# Reading a nanobody interface, one mutant at a time

Target, a DUF3168 domain-containing protein: MVLAVERLLEELKARFDVPVFTKVPRYEAPGLFIRVDAGEPRASTVVSEDTLMAVQVYGGDLDETITLIGRLRQYLMDECYRVNPHIVWWREEAGPHEFPDPDTDTHTRYQLTGVLTTTLDLPA

Starting nanobody, numbered sequentially along the chain: EVQLVESGGGLVQPGRSLTLSCAASGFPIEYSLLGWYRQAPGKQRELVAAIHLTLIAYADSVKGRFTISRDNAKNSIYLQMNSLRPEDTALYYCAALPPPRTREYWGQGTQVTVSS

Backbone model:
Amino acid sequence: MVLAVERLLEELKARFDVPVFTKVPRYEAPGLFIRVDAGEPRASTVVSEDTLMAVQVYGGDLDETITLIGRLRQYLMDECYRVNPHIVWWREEAGPHEFPDPDTDTHTRYQLTGVLTTTLDLPA
Amino acid sequence: EVQLVESGGGLVQPGRSLTLSCAASGFPIEYSLLGWYRQAPGKQRELVAAIHLTLIAYADSVKGRFTISRDNAKNSIYLQMNSLRPEDTALYYCAALPPPRTREYWGQGTQVTVSS
């Protein structure tokens, strides 16, 4: 069984030229990176499940941060379900917005949220 | 208007083959999560086969005997059923979860009866 967060992490690592984590690095954080914070999956249909995702971009440069989360939004809304056989749909709940991380003053953080629908346990 | 219309059911002898078709209208099937389901009398509806892009899955009871396929140009889904057995007797449904997804859509079903 592969969790929805694992499917999204692998896709983002393959598509974007930045590190992708589920937890913010405590030491030597990259200047620009993506963090994915996933809720618990919930069954949607017999063959699919829904997972609430918060996807965050941390950047030291505001323009780079906004550019990256914009590209990320475009991929989620327009492409993911057309290119990854395990991703069925992305439903945006909140678009990109500044969401400060109180544990850092070296990075700006932008966040978007949505529900990722993925296939349940279908073999390739 | 979204519609799924199954066809190709019938009465066949054990060991024979049958092809089911599902014509979709009102949405393109290319990016939809698509499936064939069946329901025998007194039983719950069960998945037979599913397809999404290159991903294909089968119920264990039909693996090696049934094949799901998709023709995007005809906006149609097929189920090739070989080596049919009496336990394959059921009402067969086509279902789709199309983007943008707000609900799953179902056909009305086509009856398959396998008996001597």

All structures and binding effects here are computed predictions, not experimental measurements.

## 1. What do isoleucine 56 to arginine and arginine 101 to tyrosine do to the binder?

Prediction: The mutant ranks far worse than the parent sequence, the best design so far. In the parent, binder Ile56 grazes target Pro123, while binder Arg101 hydrogen-bonds to target Ser44, forms a salt bridge with Asp50 and rests against Trp89. The mutant cannot be placed reliably, so its contacts are unknown.

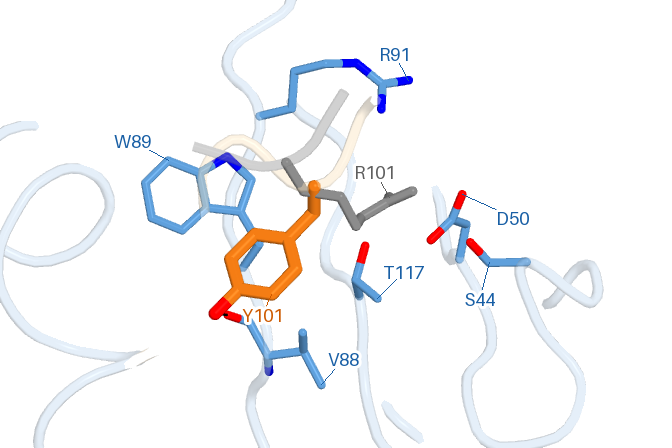
Arginine 101 to tyrosine, with the old side chain gray, the new one orange, and target residues including Ser44, Asp50 and Trp89 blue. In every panel, a dashed line is a polar contact in that particular model; the text follows the consensus of the predictions, so the two can differ.

## 2. What if threonine 54 to serine accompanies arginine 101 to tyrosine?

Prediction: Computed binding goes down sharply, again without a trustworthy complex. Binder Thr54 only brushes target Pro85 in the parent. Tyr101, shared by both mutants, is the natural suspect, although it is not tested alone.

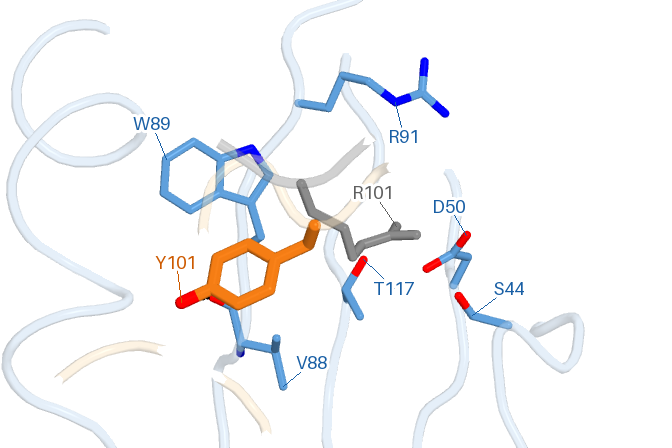
Arginine 101 to tyrosine beside target Ser44, Asp50 and Trp89.

## 3. How do threonine 54 to isoleucine and proline 99 to phenylalanine fare?

Prediction: This pair ranks far worse. Binder Pro99 originally sits against target Tyr81 and Trp89, and its ring may help shape the CDR3 loop. With two replacements and no dependable structure, the cause stays open.

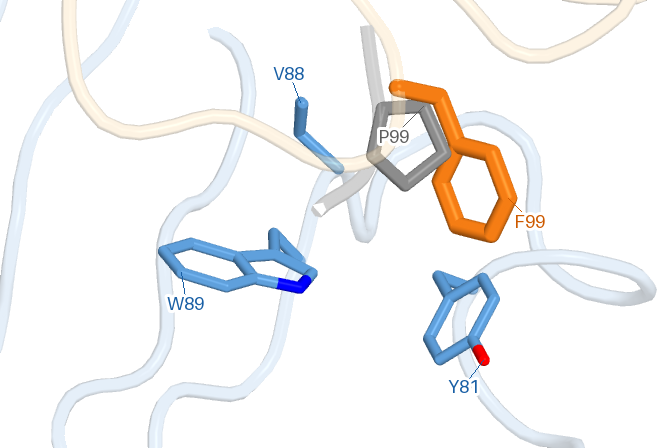
Proline 99 to phenylalanine near target Tyr81, Val88 and Trp89.

## 4. What follows from alanine 57 to serine and arginine 101 to phenylalanine?

Prediction: Modelled binding is reduced. Binder Ser57 keeps target Leu122 but loses Pro123. Binder Phe101 lies against target Val88 and Trp89 without arginine's polar bonds, and binder Pro99 leaves target Tyr81. The added hydrophobic contact apparently does not offset these changes.

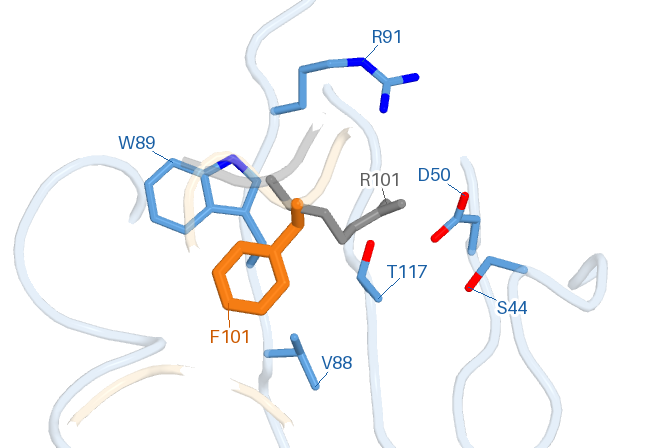
Arginine 101 to phenylalanine with target Asp50, Val88 and Trp89.

## 5. What about proline 28 to threonine with arginine 101 to phenylalanine?

Prediction: The mutant ranks far worse, and its placement is uncertain. Binder Pro28 has no stable target contact to lose. An aromatic residue at binder position 101 has now fared poorly alongside four different replacements, suggesting that a bulky ring fits badly there.

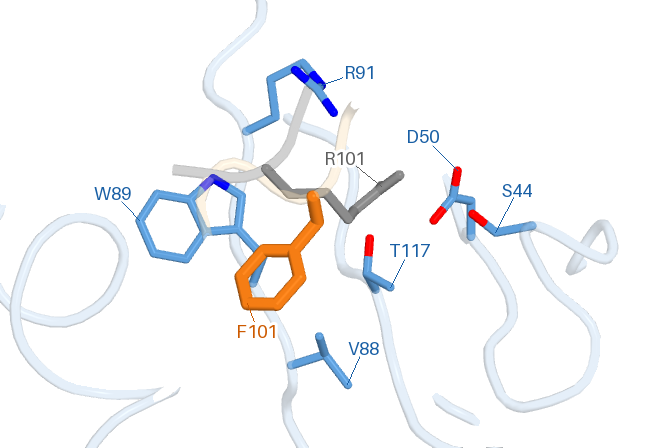
Arginine 101 to phenylalanine near target Ser44, Asp50 and Trp89.

## 6. How do proline 100 to isoleucine and arginine 101 to asparagine compare with the parent?

Prediction: Computed binding is essentially unchanged. Binder Ile100 only skims target Trp89, where proline sat closely, and binder Asn101 makes no lasting contact. Binder Pro99 gains a backbone hydrogen bond to target Trp89, while binder Leu55 loses target Pro85. The salt bridge seems dispensable here, so its loss alone probably does not explain the aromatic mutants.

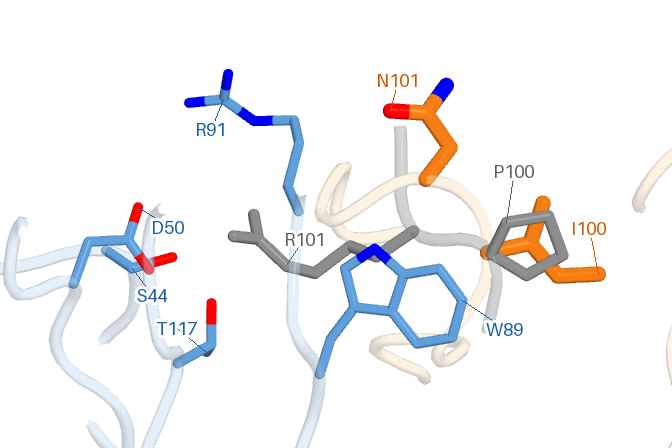
Arginine 101 to asparagine and proline 100 to isoleucine beside target Asp50 and Trp89.

## 7. What happens with histidine 52 to lysine and threonine 102 to glutamine?

Prediction: The mutant ranks better and becomes the parent sequence. Binder His52 hydrogen-bonds to the backbone of target Pro85. Lys52 instead bonds to the target backbone at Tyr81, Asn84 and Ile87, while lying against Pro85 and Val88. Its flexible chain ends in an ammonium group that can serve several carbonyl oxygens, a plausible source of the gain.

Binder position 102 makes no persistent contact before or after. Binder Leu53 and Leu55 lose target Arg82 and Pro85, respectively.

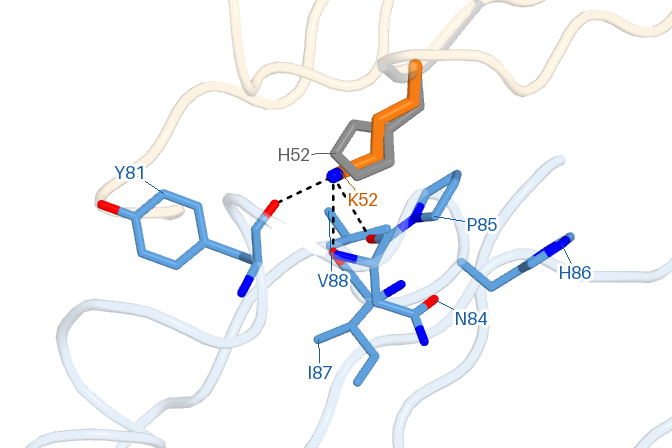
Histidine 52 to lysine among target Tyr81, Asn84, Pro85 and Ile87.

## 8. What comes of leucine 53 to glycine, threonine 54 to tyrosine and proline 99 to lysine?

Prediction: Computed binding goes down. Binder Tyr54 settles against target Pro85, and binder Lys99 adds hydrogen bonds with target Tyr81 and Trp89. However, binder Gly53 gives up leucine's contacts with target Val83 and Pro85, and one bond from binder Lys52 shifts from target Asn84 to Pro85. The lost packing may outweigh the additions.

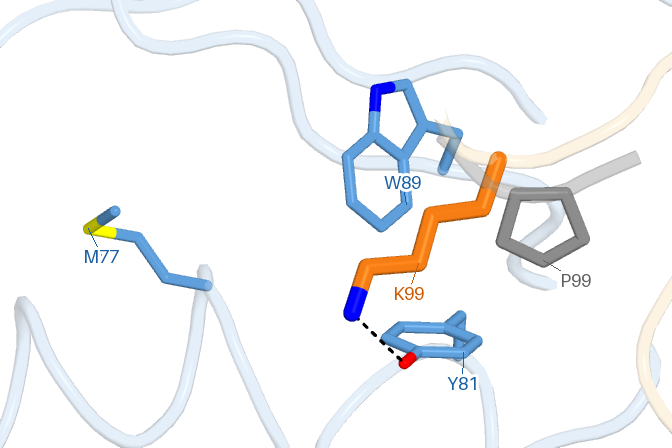
Proline 99 to lysine with target Met77, Tyr81 and Trp89.

## 9. How does the binder respond to tyrosine 31 to valine and leucine 53 to tyrosine?

Prediction: It ranks far worse. Binder Val31 still meets target Tyr81 and Arg82. Binder Tyr53 keeps target Pro85, trades Val83 for Arg82 and hydrogen-bonds to that arginine's backbone. These contacts do not explain so large a drop.

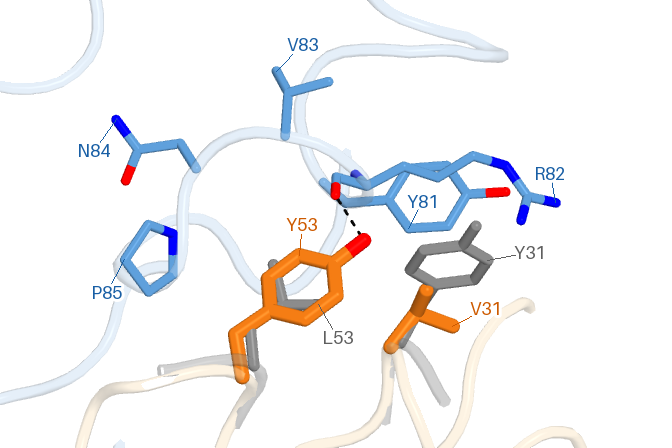
Leucine 53 to tyrosine and tyrosine 31 to valine near target Tyr81, Arg82 and Pro85.

## 10. What is the effect of threonine 54 to glutamate and leucine 97 to arginine?

Prediction: Modelled binding is greatly reduced. Binder Glu54 rests on target Pro85. Binder Arg97 keeps target Val88, adding hydrogen bonds to Ser44 and Ser48 and a salt bridge to Asp50. Meanwhile, binder Tyr37 loses target Val46, and binder Lys52 loses its bond to target Asn84. Those losses, plus the cost of stripping water from new charges, may exceed the gains.

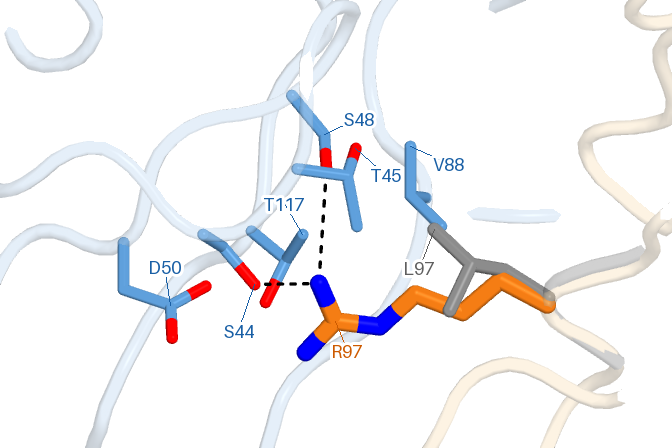
Leucine 97 to arginine beside target Ser44, Ser48, Asp50 and Val88.

## 11. Where do alanine 57 to methionine and proline 98 to valine lead?

Prediction: Computed binding goes up, and both replacements join the parent sequence. Binder Met57 retains alanine's contact with target Leu122 and also reaches Val47, suggesting that the longer side chain covers this hydrophobic patch better.

Binder position 98 still has no regular contact, but its neighbors rearrange. Binder Pro100 swaps packing against target Trp89 for a backbone hydrogen bond, binder Gln102 meets that same tryptophan, and binder Pro99 leaves target Tyr81. Either replacement could be responsible for the gain.

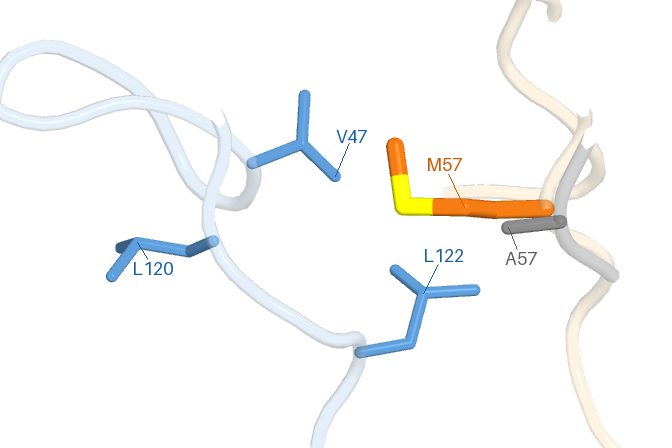
Alanine 57 to methionine with target Val47, Leu120 and Leu122.

## 12. What do proline 28 to threonine and isoleucine 29 to valine do?

Prediction: The mutant ranks about the same, and the parent sequence stays. Neither binder position engages the target consistently, before or after, which fits the outcome. Binder Leu53 picks up target Val83 without evident benefit.

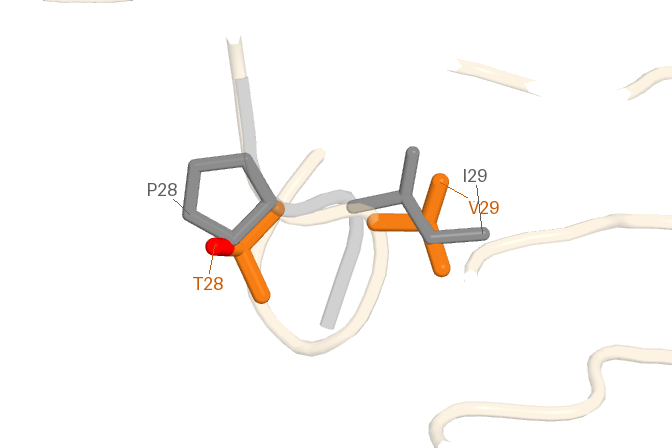
Proline 28 to threonine and isoleucine 29 to valine, with no target residue close enough to draw.

## 13. How do lysine 52 to serine and proline 99 to aspartate fare?

Prediction: Computed binding goes down steeply, and no reliable arrangement emerges. Serine is probably too short to reproduce binder Lys52's bonds to the target backbone. Binder Pro99, which rests on target Trp89, disappears too, so the blame cannot be divided.

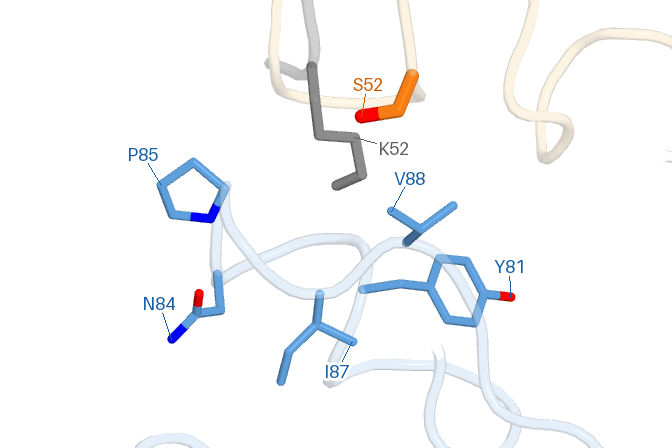
Lysine 52 to serine near target Tyr81, Asn84 and Ile87.

## 14. What about lysine 52 to phenylalanine with leucine 55 to threonine?

Prediction: This mutant ranks far worse, with no convincing complex to inspect. Phenylalanine's side chain cannot donate lysine's hydrogen bonds, and threonine offers less nonpolar surface where binder Leu55 meets target His86 and Thr119. Both could matter.

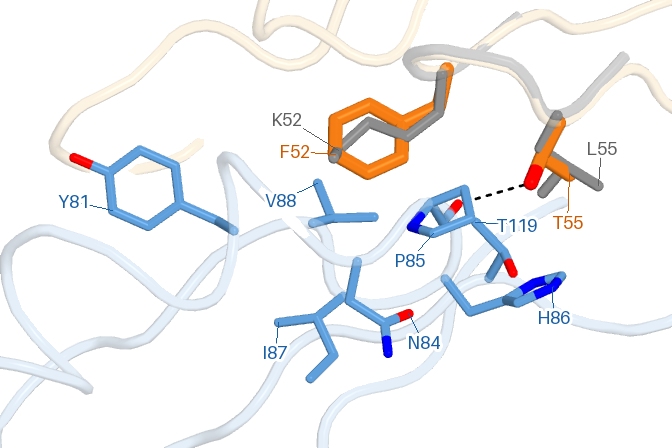
Lysine 52 to phenylalanine and leucine 55 to threonine beside target Pro85, His86 and Thr119.

## 15. What results from isoleucine 29 to valine, tyrosine 58 to arginine and proline 100 to lysine?

Prediction: Modelled binding is improved, and all three enter the parent sequence. Binder Val29 makes no steady contact, and binder position 58 goes from grazing target Leu122 to grazing Pro123. Binder Lys100 brushes target Tyr81, losing proline's backbone bond to Trp89.

The benefit may be indirect. Binder Leu53, Leu55 and Leu97 gain target Val83, Pro85 and Val88, respectively, although binder Leu33, Leu47 and Leu97 lose target Val88, Leu122 and Thr45. No single replacement can claim the credit.

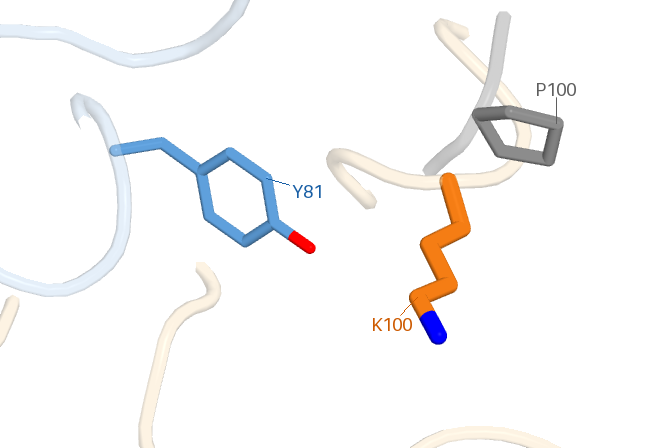
Proline 100 to lysine near target Tyr81, with the old binder laid onto the new pose.

## 16. What happens with lysine 52 to histidine and arginine 58 to tyrosine?

Prediction: Restoring these starting residues ranks far worse. Binder His52 bonds to the target backbone at Tyr81 and Pro85, missing Asn84 and Ile87, while binder Tyr58 skims target Leu122. Binder Leu97 and Gln102 both lose target Trp89, and Gln102 also loses its bond to the backbone of target Trp90, though some packing returns elsewhere. Together with mutant 7, this points to Lys52 without isolating it.

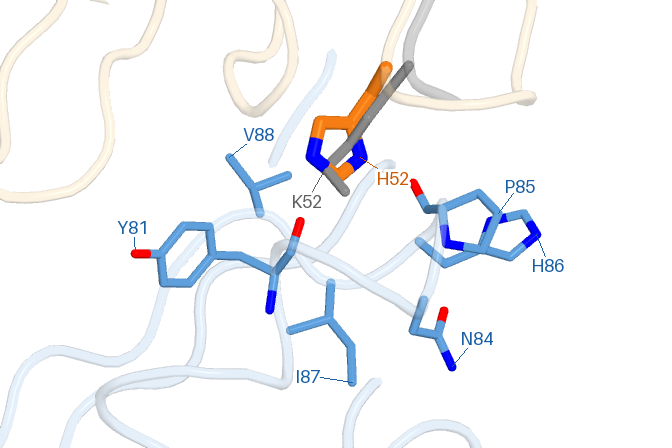
Lysine 52 to histidine among target Tyr81, Asn84, Pro85 and Ile87.

## What this target wants from a binder

Mutant 15 is the overall best, ranking far better than the start. It carries the new binder residues Val29, Lys52, Met57, Arg58, Val98, Lys100 and Gln102.

Final sequence: EVQLVESGGGLVQPGRSLTLSCAASGFPVEYSLLGWYRQAPGKQRELVAAIKLTLIMRADSVKGRFTISRDNAKNSIYLQMNSLRPEDTALYYCAALVPKRQREYWGQGTQVTVSS

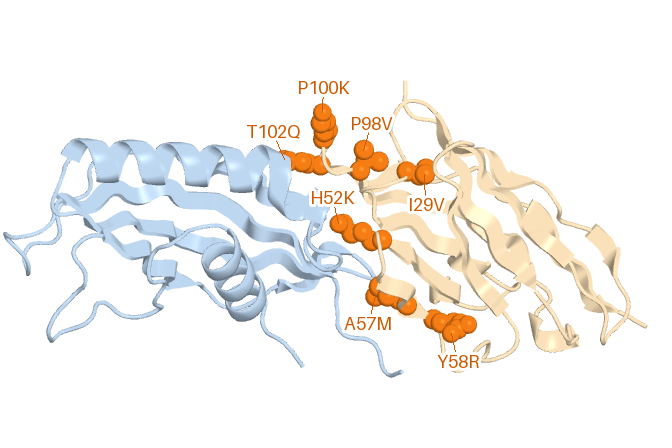
The whole final complex, with the target pale blue, the binder pale orange and side chains that differ from the start as orange spheres.

The predictions favor lysine at binder position 52, where a long hydrogen-bond donor reaches the target backbone at Tyr81, Asn84 and Ile87. Around it, they favor hydrophobic side chains: binder Leu53 and Leu55 against target Pro85, binder Met57 spanning target Val47 and Leu122, and binder Leu33, Tyr37 and Leu47 around that same valine.

Binder Tyr31 and Pro99 supply rings against target Tyr81, and nonpolar binder Leu97 covers target Val88 and Trp89. Polar binder Gln102 lies along target Trp89 and Arg91 while bonding to Trp90's backbone.

The predictions disfavor mutants with aromatics at binder position 101, or those that give up Lys52, Leu53 or Pro99, though every such replacement comes with others. New polar bonds alone do not ensure better predicted binding, and the favored designs keep the lysine's backbone bonds together with the surrounding hydrophobic packing.